# Minibinder mutations against the transcriptional regulator YwoH

Target, the HTH-type transcriptional regulator YwoH from Bacillales: MEDHRTFFHKYFLLYRPFVSELNRILADYELHNAQWSIMYYLDMYQCSFSLVELSKHLYVEKPTITRTVMTLLRLGYVEQIPVSDKREKRIQLSEKGKEVASKIRLLLDEYEKSIMEGVSPEEQNLVIQVMDQVRNKIIEKR

Starting design, a helical minibinder of 92 residues: GMEEELAALGAKLQALMERLQKAEEELEAVEEAGDDPELEEALKEEILSLVDQIFSTMDEMYALMNKMEEAGYDISEYDKKYGGQANEYIQR

Computed backbone of the complex, before any changes:
């Protein structure tokens, strides 16, 4: 099997068991990985974003962002920020959302550390660089 | 068999996504009209329920594919087919 074919095959083989375990952890908080992706992004930057900004940053279409945010609003994990342009919906983590994100991050850190045992920092950095490069190529070719 | 079960889950996922699209289109129309808050709320509840069912179905599909791989199936063709369905959800 050619190296590029093996690379993407390994990605799918890694993705399924990882997402399965992620969703098991998230289930205690009534979340799936899609909602967590938005919460994680909001937590990382500690500021508000419009739905258009989230769509662009996360490479996810706006209808998907809208329905995912609808779930997070219903759970009380995010809140809408009042703005003068009523066509713009800006959101940020609520105080409850910040607490939940912190708890989830702690559980994920523990799990991720355990499965990364034996992988050197140099190996991790190399894979991160390759993943970034390939992602950028996919985006450029749109 | 497991192949038939996976195909059934794929069909269920597609049907749920079609229902979700219809509900979202109806909600947009109702919100634009602005005169039926009870229907608006009912549609939001339907959308949230469909999203839960879609995620549950995707989890079942992934669990079954993991089981098939453990049983020695070459699942590369199923990855291509059903990974495409997950991508369709994101693109919508």
């Amino acid at each position: 099997m050619e190296d590029h074919r093996t690379f993407f095959h390994k990605y799918f083989l890694l993705y399924r068991p990882f997402v399965s375990e992620l969703n098991r952890i998230l289930a205690d908080y009534e979340l799936h990985n899609a909602q967590w992706s938005i919460m994680y992004y909001l937590d990382m930057y500690q500021c508000s974003f419009s739905l258009v900004e989230l769509s662009k940053h996360l490479y996810v279409e706006k209808p998907t962002i809208t329905r995912t945010v609808m779930t997070l609003l219903r759970l009380g994990y995010v809140e809408q920020i009042p703005v003068s342009d009523k066509r713009e919906k800006r959101i940020q983590l609520s105080e409850k959302g910040k607490e939940v994100a912190s708890k989830i991050r702690l559980l994920l850190d523990e799990y991720e550390k355990s499965i990364m045992e034996g992988v050197s920092p140099e190996e991790q950095n190399l894979v991160i660089q390759v993943m970034d490069q390939v992602r950028n190529k996919i985006i450029e070719k749109r | 068999g497991m192949e038939e079960e996976l195909a059934a889950l794929g069909a269920k996922l597609q049907a749920l996504m079609e229902r979700l699209q219809k509900a979202e289109e109806e909600l947009e129309a109702v919100e634009e009209a602005g005169d039926d808050p009870e229907l608006e709320e009912a549609l939001k509840e339907e959308i949230l329920s469909l999203v839960d069912q879609i995620f549950s179905t995707m989890d079942e599909m992934y669990a079954l594919m993991n089981k098939m791989e453990e049983a020695g199936y070459d699942i590369s063709e199923y990855d291509k087919k059903y990974g495409g369905q997950a991508n369709e959800y994101i693109q919508r």

The site on YwoH is mostly helical. It takes in Arg16, a patch formed by His32, Ala34 and Gln35, and a stretch carrying Thr64, Arg67, Met70, Thr71 and Arg74. Every structure here is modeled, and every outcome is a prediction drawn from the modeled interface, not a measurement.

All mutations are in the binder. Each design is compared with the baseline, the best design so far, which at first is the starting sequence.

## Aspartate 59 to tyrosine

Q: Asp59, in the binder's second helix, hydrogen bonds to the target's His32. What happens when it becomes tyrosine?

A: The mutation is predicted to be very harmful, and the baseline stays. The binder has no reliable placement on the target. A bulky ring may not fit where the short carboxylate meets the histidine.

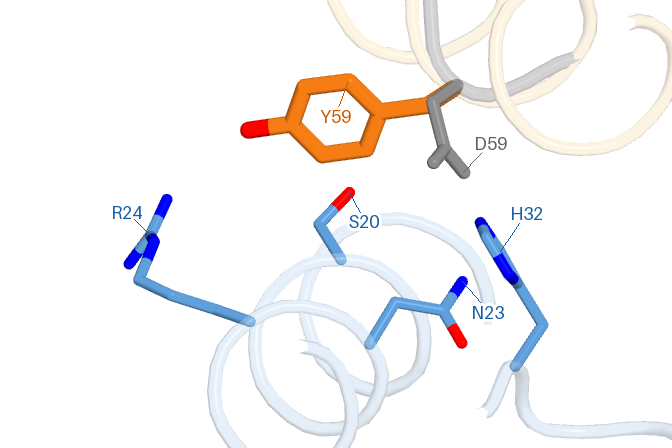
Aspartate 59 to tyrosine, overlaid on the baseline pose, with the old side chain gray, the new one orange, and target Ser20, Asn23, Arg24 and His32 blue. Only one of the repeated predictions is pictured each time, with dashes for its possible hydrogen bonds; the text counts only contacts that most of the models share.

## Asparagine 66 to aspartate, glutamine 91 to phenylalanine

Q: Asn66 in helix 2 hydrogen bonds to target Arg16, while Gln91 in helix 3 grazes target Glu61 and Thr64. How do aspartate and phenylalanine fare in their places?

A: Computed binding is about unchanged, so neither is kept. Asp66 forms a salt bridge with Arg16, and Phe91 only brushes the target around Tyr15 and Val60. Binder Val51 gains contact with target Arg67, while binder Ile90 loses its backbone hydrogen bond to Thr64. Gains and losses may cancel.

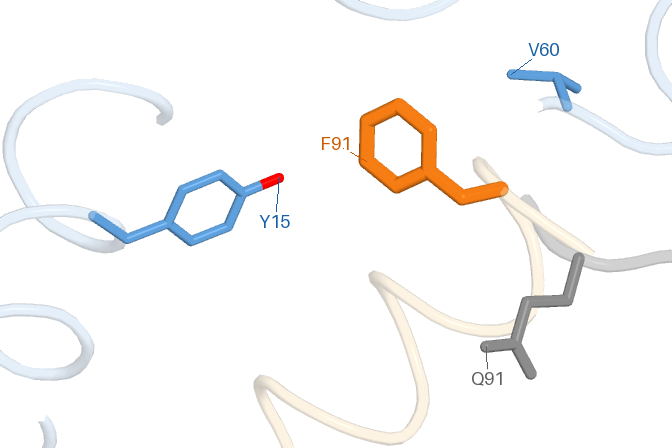
Glutamine 91 to phenylalanine near target Tyr15 and Val60, with the old binder overlaid on the new pose.

## Lysine 44 to glutamine, aspartate 59 to glutamine

Q: In helix 2, Lys44 rests against target Met70 and Asp59 bonds to target His32. What if both become glutamine?

A: This design comes out far behind in the prediction, with no dependable pose, and is dropped. The tyrosine result casts suspicion on losing Asp59, but the two mutations are not separated here.

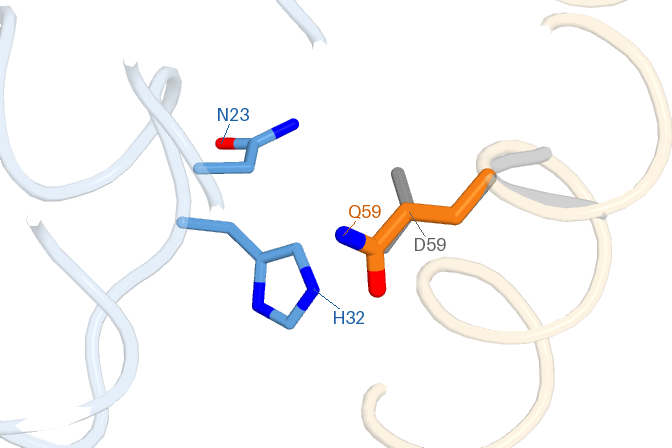
Aspartate 59 to glutamine, overlaid on the baseline pose beside target Asn23 and His32.

## Glutamate 69 to phenylalanine

Q: Glu69 in helix 2 makes a salt bridge with target Arg16. What does phenylalanine do there?

A: It is expected to hurt badly and is not kept. The model finds no convincing bound arrangement, plausibly because a large neutral ring cannot replace the charge pairing with arginine.

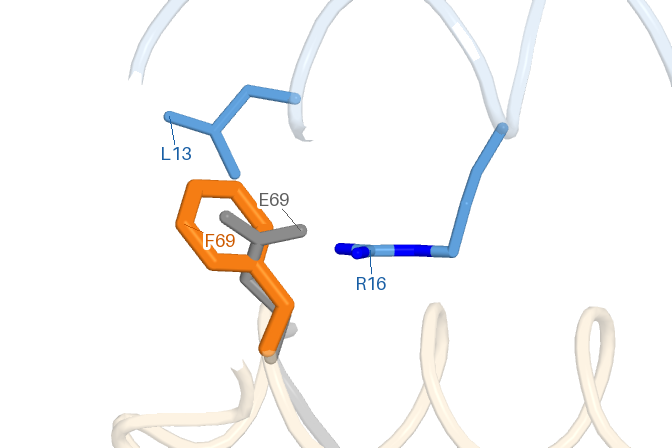
Glutamate 69 to phenylalanine, overlaid on the baseline pose beside target Leu13 and Arg16.

## Aspartate 59 to isoleucine, glutamate 69 to lysine

Q: Asp59 and Glu69 engage target His32 and Arg16, respectively. What follows from making them isoleucine and lysine?

A: Computed binding goes down sharply, and the baseline holds. The pose is uncertain. Isoleucine's side chain cannot hydrogen bond, and lysine would bring a positive charge toward arginine, so either or both could be responsible.

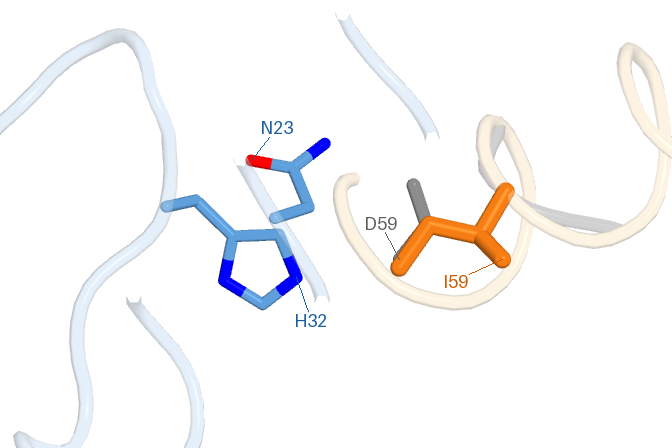
Aspartate 59 to isoleucine, overlaid on the baseline pose beside target Asn23 and His32.

## Glutamate 45 to glycine, glutamate 69 to leucine

Q: Glu45 in helix 2 forms a salt bridge with target Arg74, as Glu69 does with target Arg16. How does a design with glycine at 45 and leucine at 69 compare?

A: The pair is computed to be strongly unfavorable and is discarded. No trustworthy pose emerges. Losing Glu69 is again a likely contributor, though glycine also removes a charge and may loosen the helix.

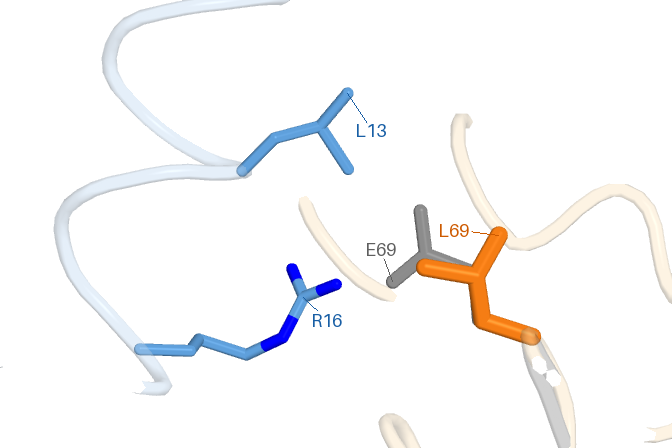
Glutamate 69 to leucine, overlaid on the baseline pose beside target Leu13 and Arg16.

## Isoleucine 90 to leucine

Q: Ile90 in helix 3 has a backbone hydrogen bond to target Thr64. Does a switch to leucine matter?

A: It is predicted to be harmless but no better, so the baseline remains. Leu90 settles against target Ala34, and binder Tyr62 and Asn66 gain contacts with target Val19 and Ser20. These additions apparently bring little net benefit.

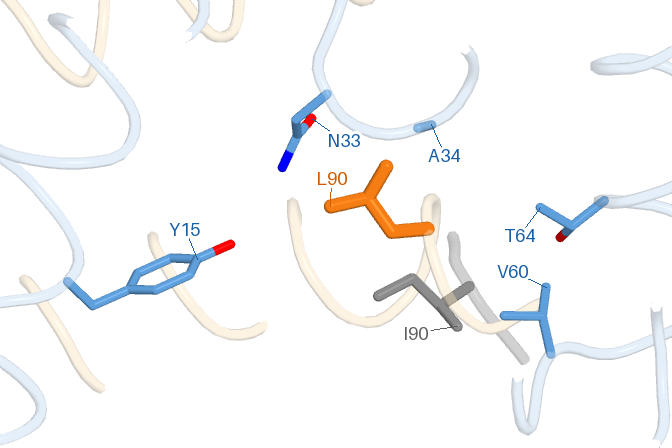
Isoleucine 90 to leucine among target Tyr15, Asn33, Ala34, Val60 and Thr64.

## Arginine 92 to lysine

Q: Arg92, at the binder's tail, skims target Glu61, Pro63, Thr64 and Arg67. What about lysine here?

A: The design comes out level in the prediction and is set aside. Lys92 makes a backbone hydrogen bond to Thr64. Keeping the positive charge at a lightly engaged position probably changes little.

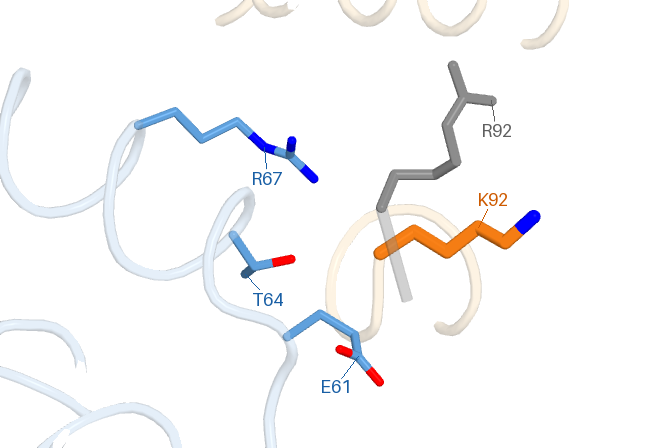
Arginine 92 to lysine near target Glu61, Thr64 and Arg67.

## Glutamate 45 to valine

Q: What happens when Glu45, a salt bridge partner of target Arg74, is changed on its own to valine?

A: Computed binding holds steady, and the baseline is retained. Val45 has no lasting target contact, while binder Tyr62 picks up target Val19. This salt bridge seems dispensable, which points toward Glu69 in the earlier pair, although valine does not test glycine's effect on the helix.

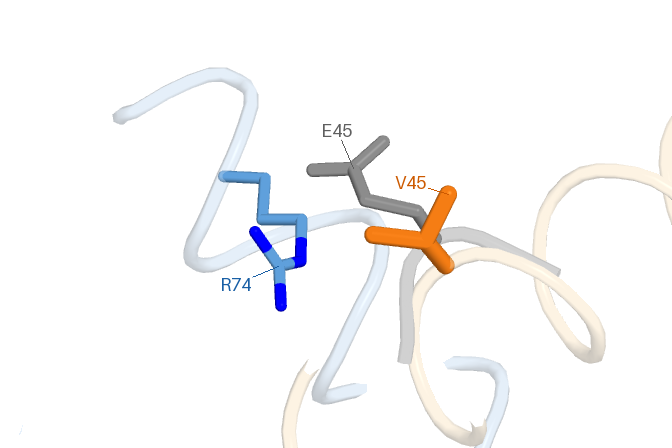
Glutamate 45 to valine beside target Arg74.

## Aspartate 79 to phenylalanine

Q: Asp79 reaches from helix 3 to form another salt bridge with target Arg16. How does phenylalanine compare?

A: The mutation is predicted to be harmful and is left out. The binder's placement becomes unreliable. Together with the results at position 69, this suggests that Arg16 is best met by acids from both helices.

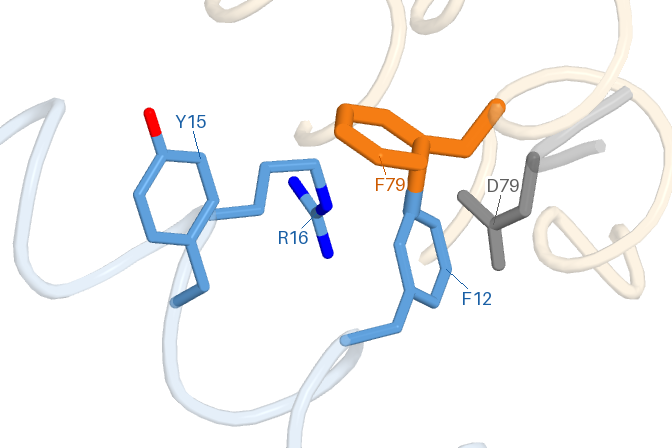
Aspartate 79 to phenylalanine near target Phe12, Tyr15 and Arg16.

## Isoleucine 90 to methionine

Q: What if Ile90, with its backbone hydrogen bond to target Thr64, becomes methionine?

A: This is expected to help, and the design becomes the baseline. Met90 lies against target Ala34, and binder Arg92 gains a hydrogen bond with Thr64, backbone to backbone. Leucine also reaches Ala34 without a predicted gain, so the difference may lie in how methionine's flexible, unbranched chain fits.

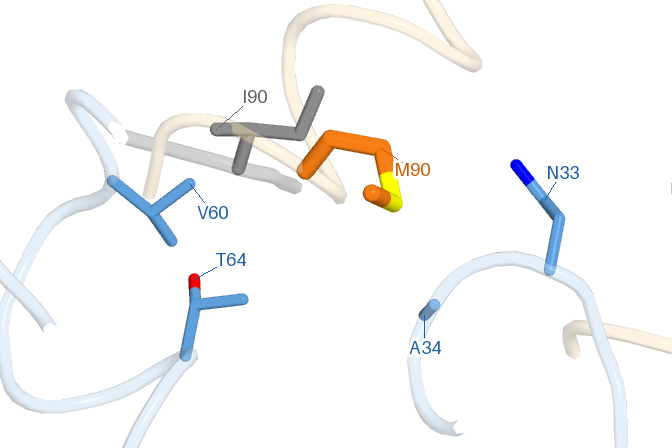
Isoleucine 90 to methionine among target Asn33, Ala34, Val60 and Thr64.

## Lysine 67 to glutamate

Q: The binder's Lys67, in helix 2, has no stable contact with the target. What does reversing its charge with glutamate do?

A: The reversal is computed to be neutral and is not adopted. Glu67 makes no steady contact either, suggesting that added negative charge does little without a partner.

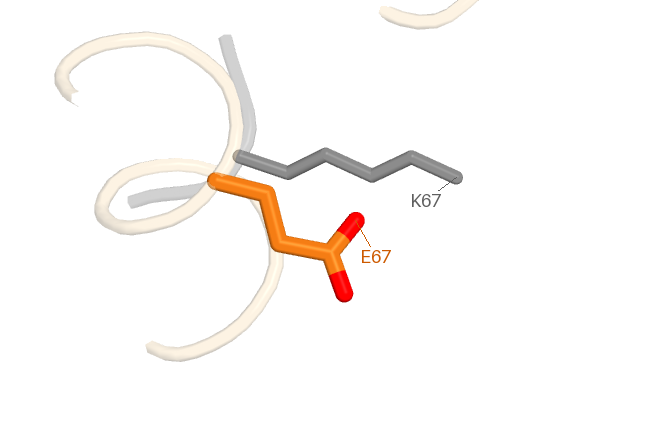
Lysine 67 to glutamate, with no target residue close enough to draw.

## Leucine 48 to phenylalanine

Q: Leu48 in helix 2 nestles against target Met70, Thr71 and Arg74. How does the larger phenylalanine fare?

A: Computed binding goes down, so leucine stays. Phe48 still meets Met70 and Arg74 but loses Thr71, and binder Glu41 loses its salt bridge to Arg74. The flat, rigid ring probably matches this surface less well.

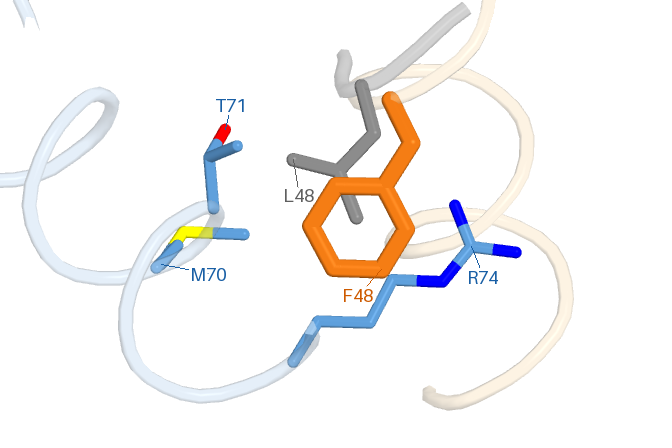
Leucine 48 to phenylalanine beside target Met70, Thr71 and Arg74.

## Glutamate 41 to serine

Q: Glu41 in helix 2 forms a salt bridge with target Arg74. What is the effect of serine?

A: The mutation is predicted to be harmless, with no gain to carry forward. Ser41 has no steady target contact, but binder Asp52 now pairs with Arg74, and binder Val51 meets target Arg67. One acid appears able to stand in for another.

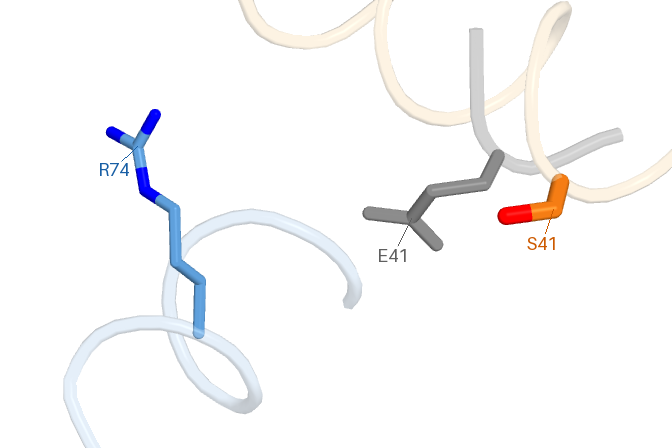
Glutamate 41 to serine beside target Arg74.

## Leucine 27 to isoleucine

Q: Leu27 in helix 1 only just reaches target Met70. Does isoleucine change anything?

A: It is expected neither to help nor to hurt, and the baseline stands. Ile27 touches Met70 just as lightly, perhaps because it is no larger. Elsewhere, binder Val51 gains target Arg67, and binder Glu41 loses its bridge to target Arg74.

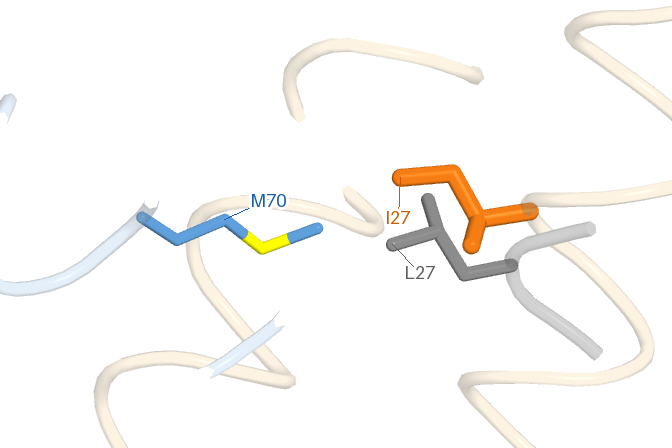
Leucine 27 to isoleucine beside target Met70.

## Glutamine 21 to tyrosine, leucine 27 to tyrosine

Q: In helix 1, Gln21 has no steady target contact and Leu27 grazes target Met70. What if both become tyrosine?

A: The design comes out far ahead in the prediction, and both tyrosines join Met90 in the baseline. Tyr27 presses against Met70, while Tyr21 brushes target Arg67. Binder Glu31 and Asp52 gain salt bridges with target Lys89 and Arg74, and binder Val51 contacts Arg67. Binder Glu41 gives up its bridge to Arg74, and binder Tyr89 loses hydrogen bonds to target Thr64 and Arg67.

Aromatic rings pair well with methionine, and tyrosine may span a gap that leucine and isoleucine leave open. Still, neither mutation is tested alone, so the credit belongs to the pair.

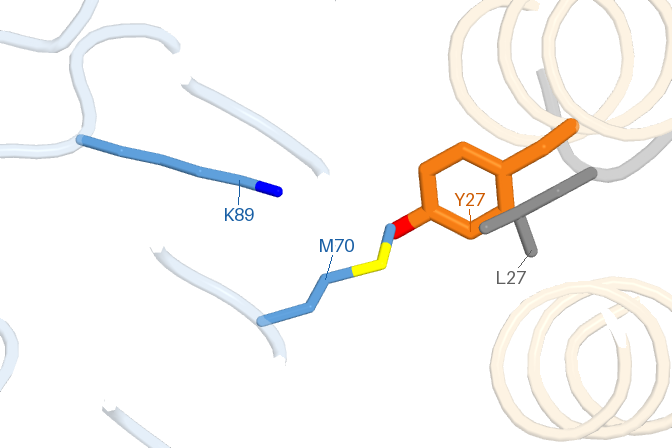
Leucine 27 to tyrosine near target Met70 and Lys89.

## Asparagine 87 to isoleucine

Q: Asn87 in helix 3 makes no lasting contact with the target. What does isoleucine do there?

A: Computed binding stays about the same, and asparagine is retained. Ile87 also fails to engage the target, so its hydrophobic surface probably goes unused.

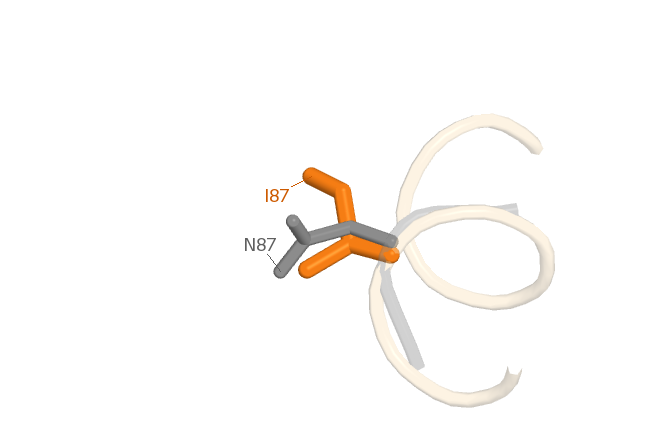
Asparagine 87 to isoleucine, with no target residue close enough to draw.

## Glutamate 69 to aspartate, methionine 90 to leucine

Q: Glu69 pairs with target Arg16, and Met90 sits against target Ala34. How do the chemically similar aspartate and leucine compare?

A: Together they are computed to be unfavorable, and neither is kept. Asp69 has no steady target contact, and Leu90 only skims Ala34 and its surroundings. Binder Lys44 loses target Met70, though binder Arg92 gains a backbone hydrogen bond with target Thor64. Aspartate may be too short for Arg16, and leucine may surrender methionine's advantage; their shares are unresolved.

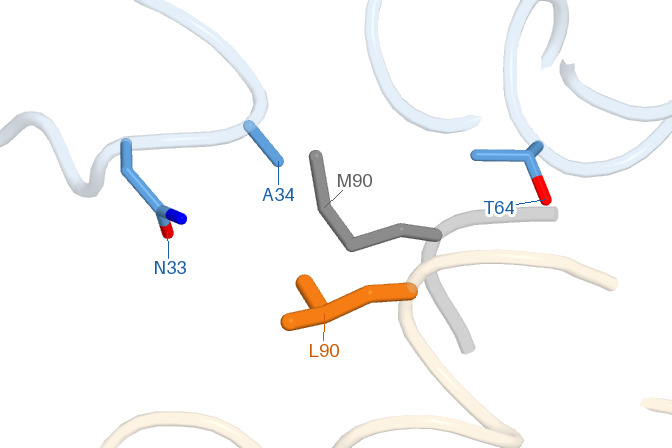
Methionine 90 to leucine near target Asn33, Ala34 and Thr64.

## Isoleucine 75 to methionine

Q: Ile75 in helix 3 makes glancing contact with target Arg16. What happens with methionine?

A: The mutation is predicted to be helpful and enters the baseline. Met75 also only grazes Arg16, so the contacts do not explain the gain.

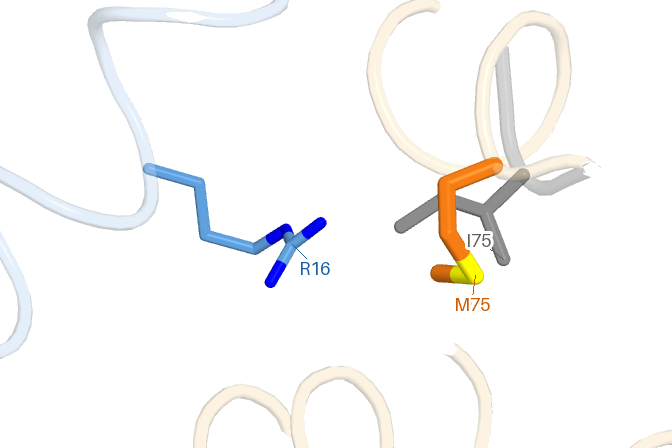
Isoleucine 75 to methionine beside target Arg16.

## The resulting design and what YwoH wants from a binder

The best design overall carries glutamine 21 to tyrosine, leucine 27 to tyrosine, isoleucine 75 to methionine and isoleucine 90 to methionine. Its predicted binding is far better than the starting design's, and its interface is modeled with confidence.

Its sequence: GMEEELAALGAKLQALMERLYKAEEEYEAVEEAGDDPELEEALKEEILSLVDQIFSTMDEMYALMNKMEEAGYDMSEYDKKYGGQANEYMQR

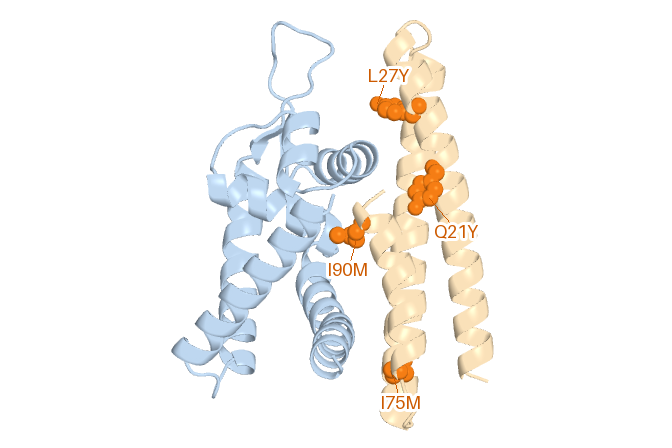
The whole final complex, with the target pale blue, the binder pale orange and the side chains that differ from the start as orange spheres.

The predictions favor a binder that holds target Arg16 between two acids, Glu69 and Asp79, with binder Tyr62, Met65 and Asn66 gathered around it. They also favor the small, hydrogen-bonding Asp59 at target His32, where the binder's aromatic Phe55 covers the neighboring surface.

For packing, the preferred choices are methionine at 90 against target Ala34, leucine at 48 against target Met70, Thr71 and Arg74, and the tyrosine pair at 21 and 27 near target Arg67 and Met70. Methionine at 75 is favored too, for unclear reasons. Target Arg74 seems less particular about its acidic partner, since binder Glu41 or Glu45 can each be replaced at little predicted cost.

The predictions argue against phenylalanine at 48, 69 or 79 and tyrosine at 59, and every design that alters Asp59 or Glu69 falls behind. Mutations at binder positions 67 and 87, which have no steady target contact, offer no computed gain.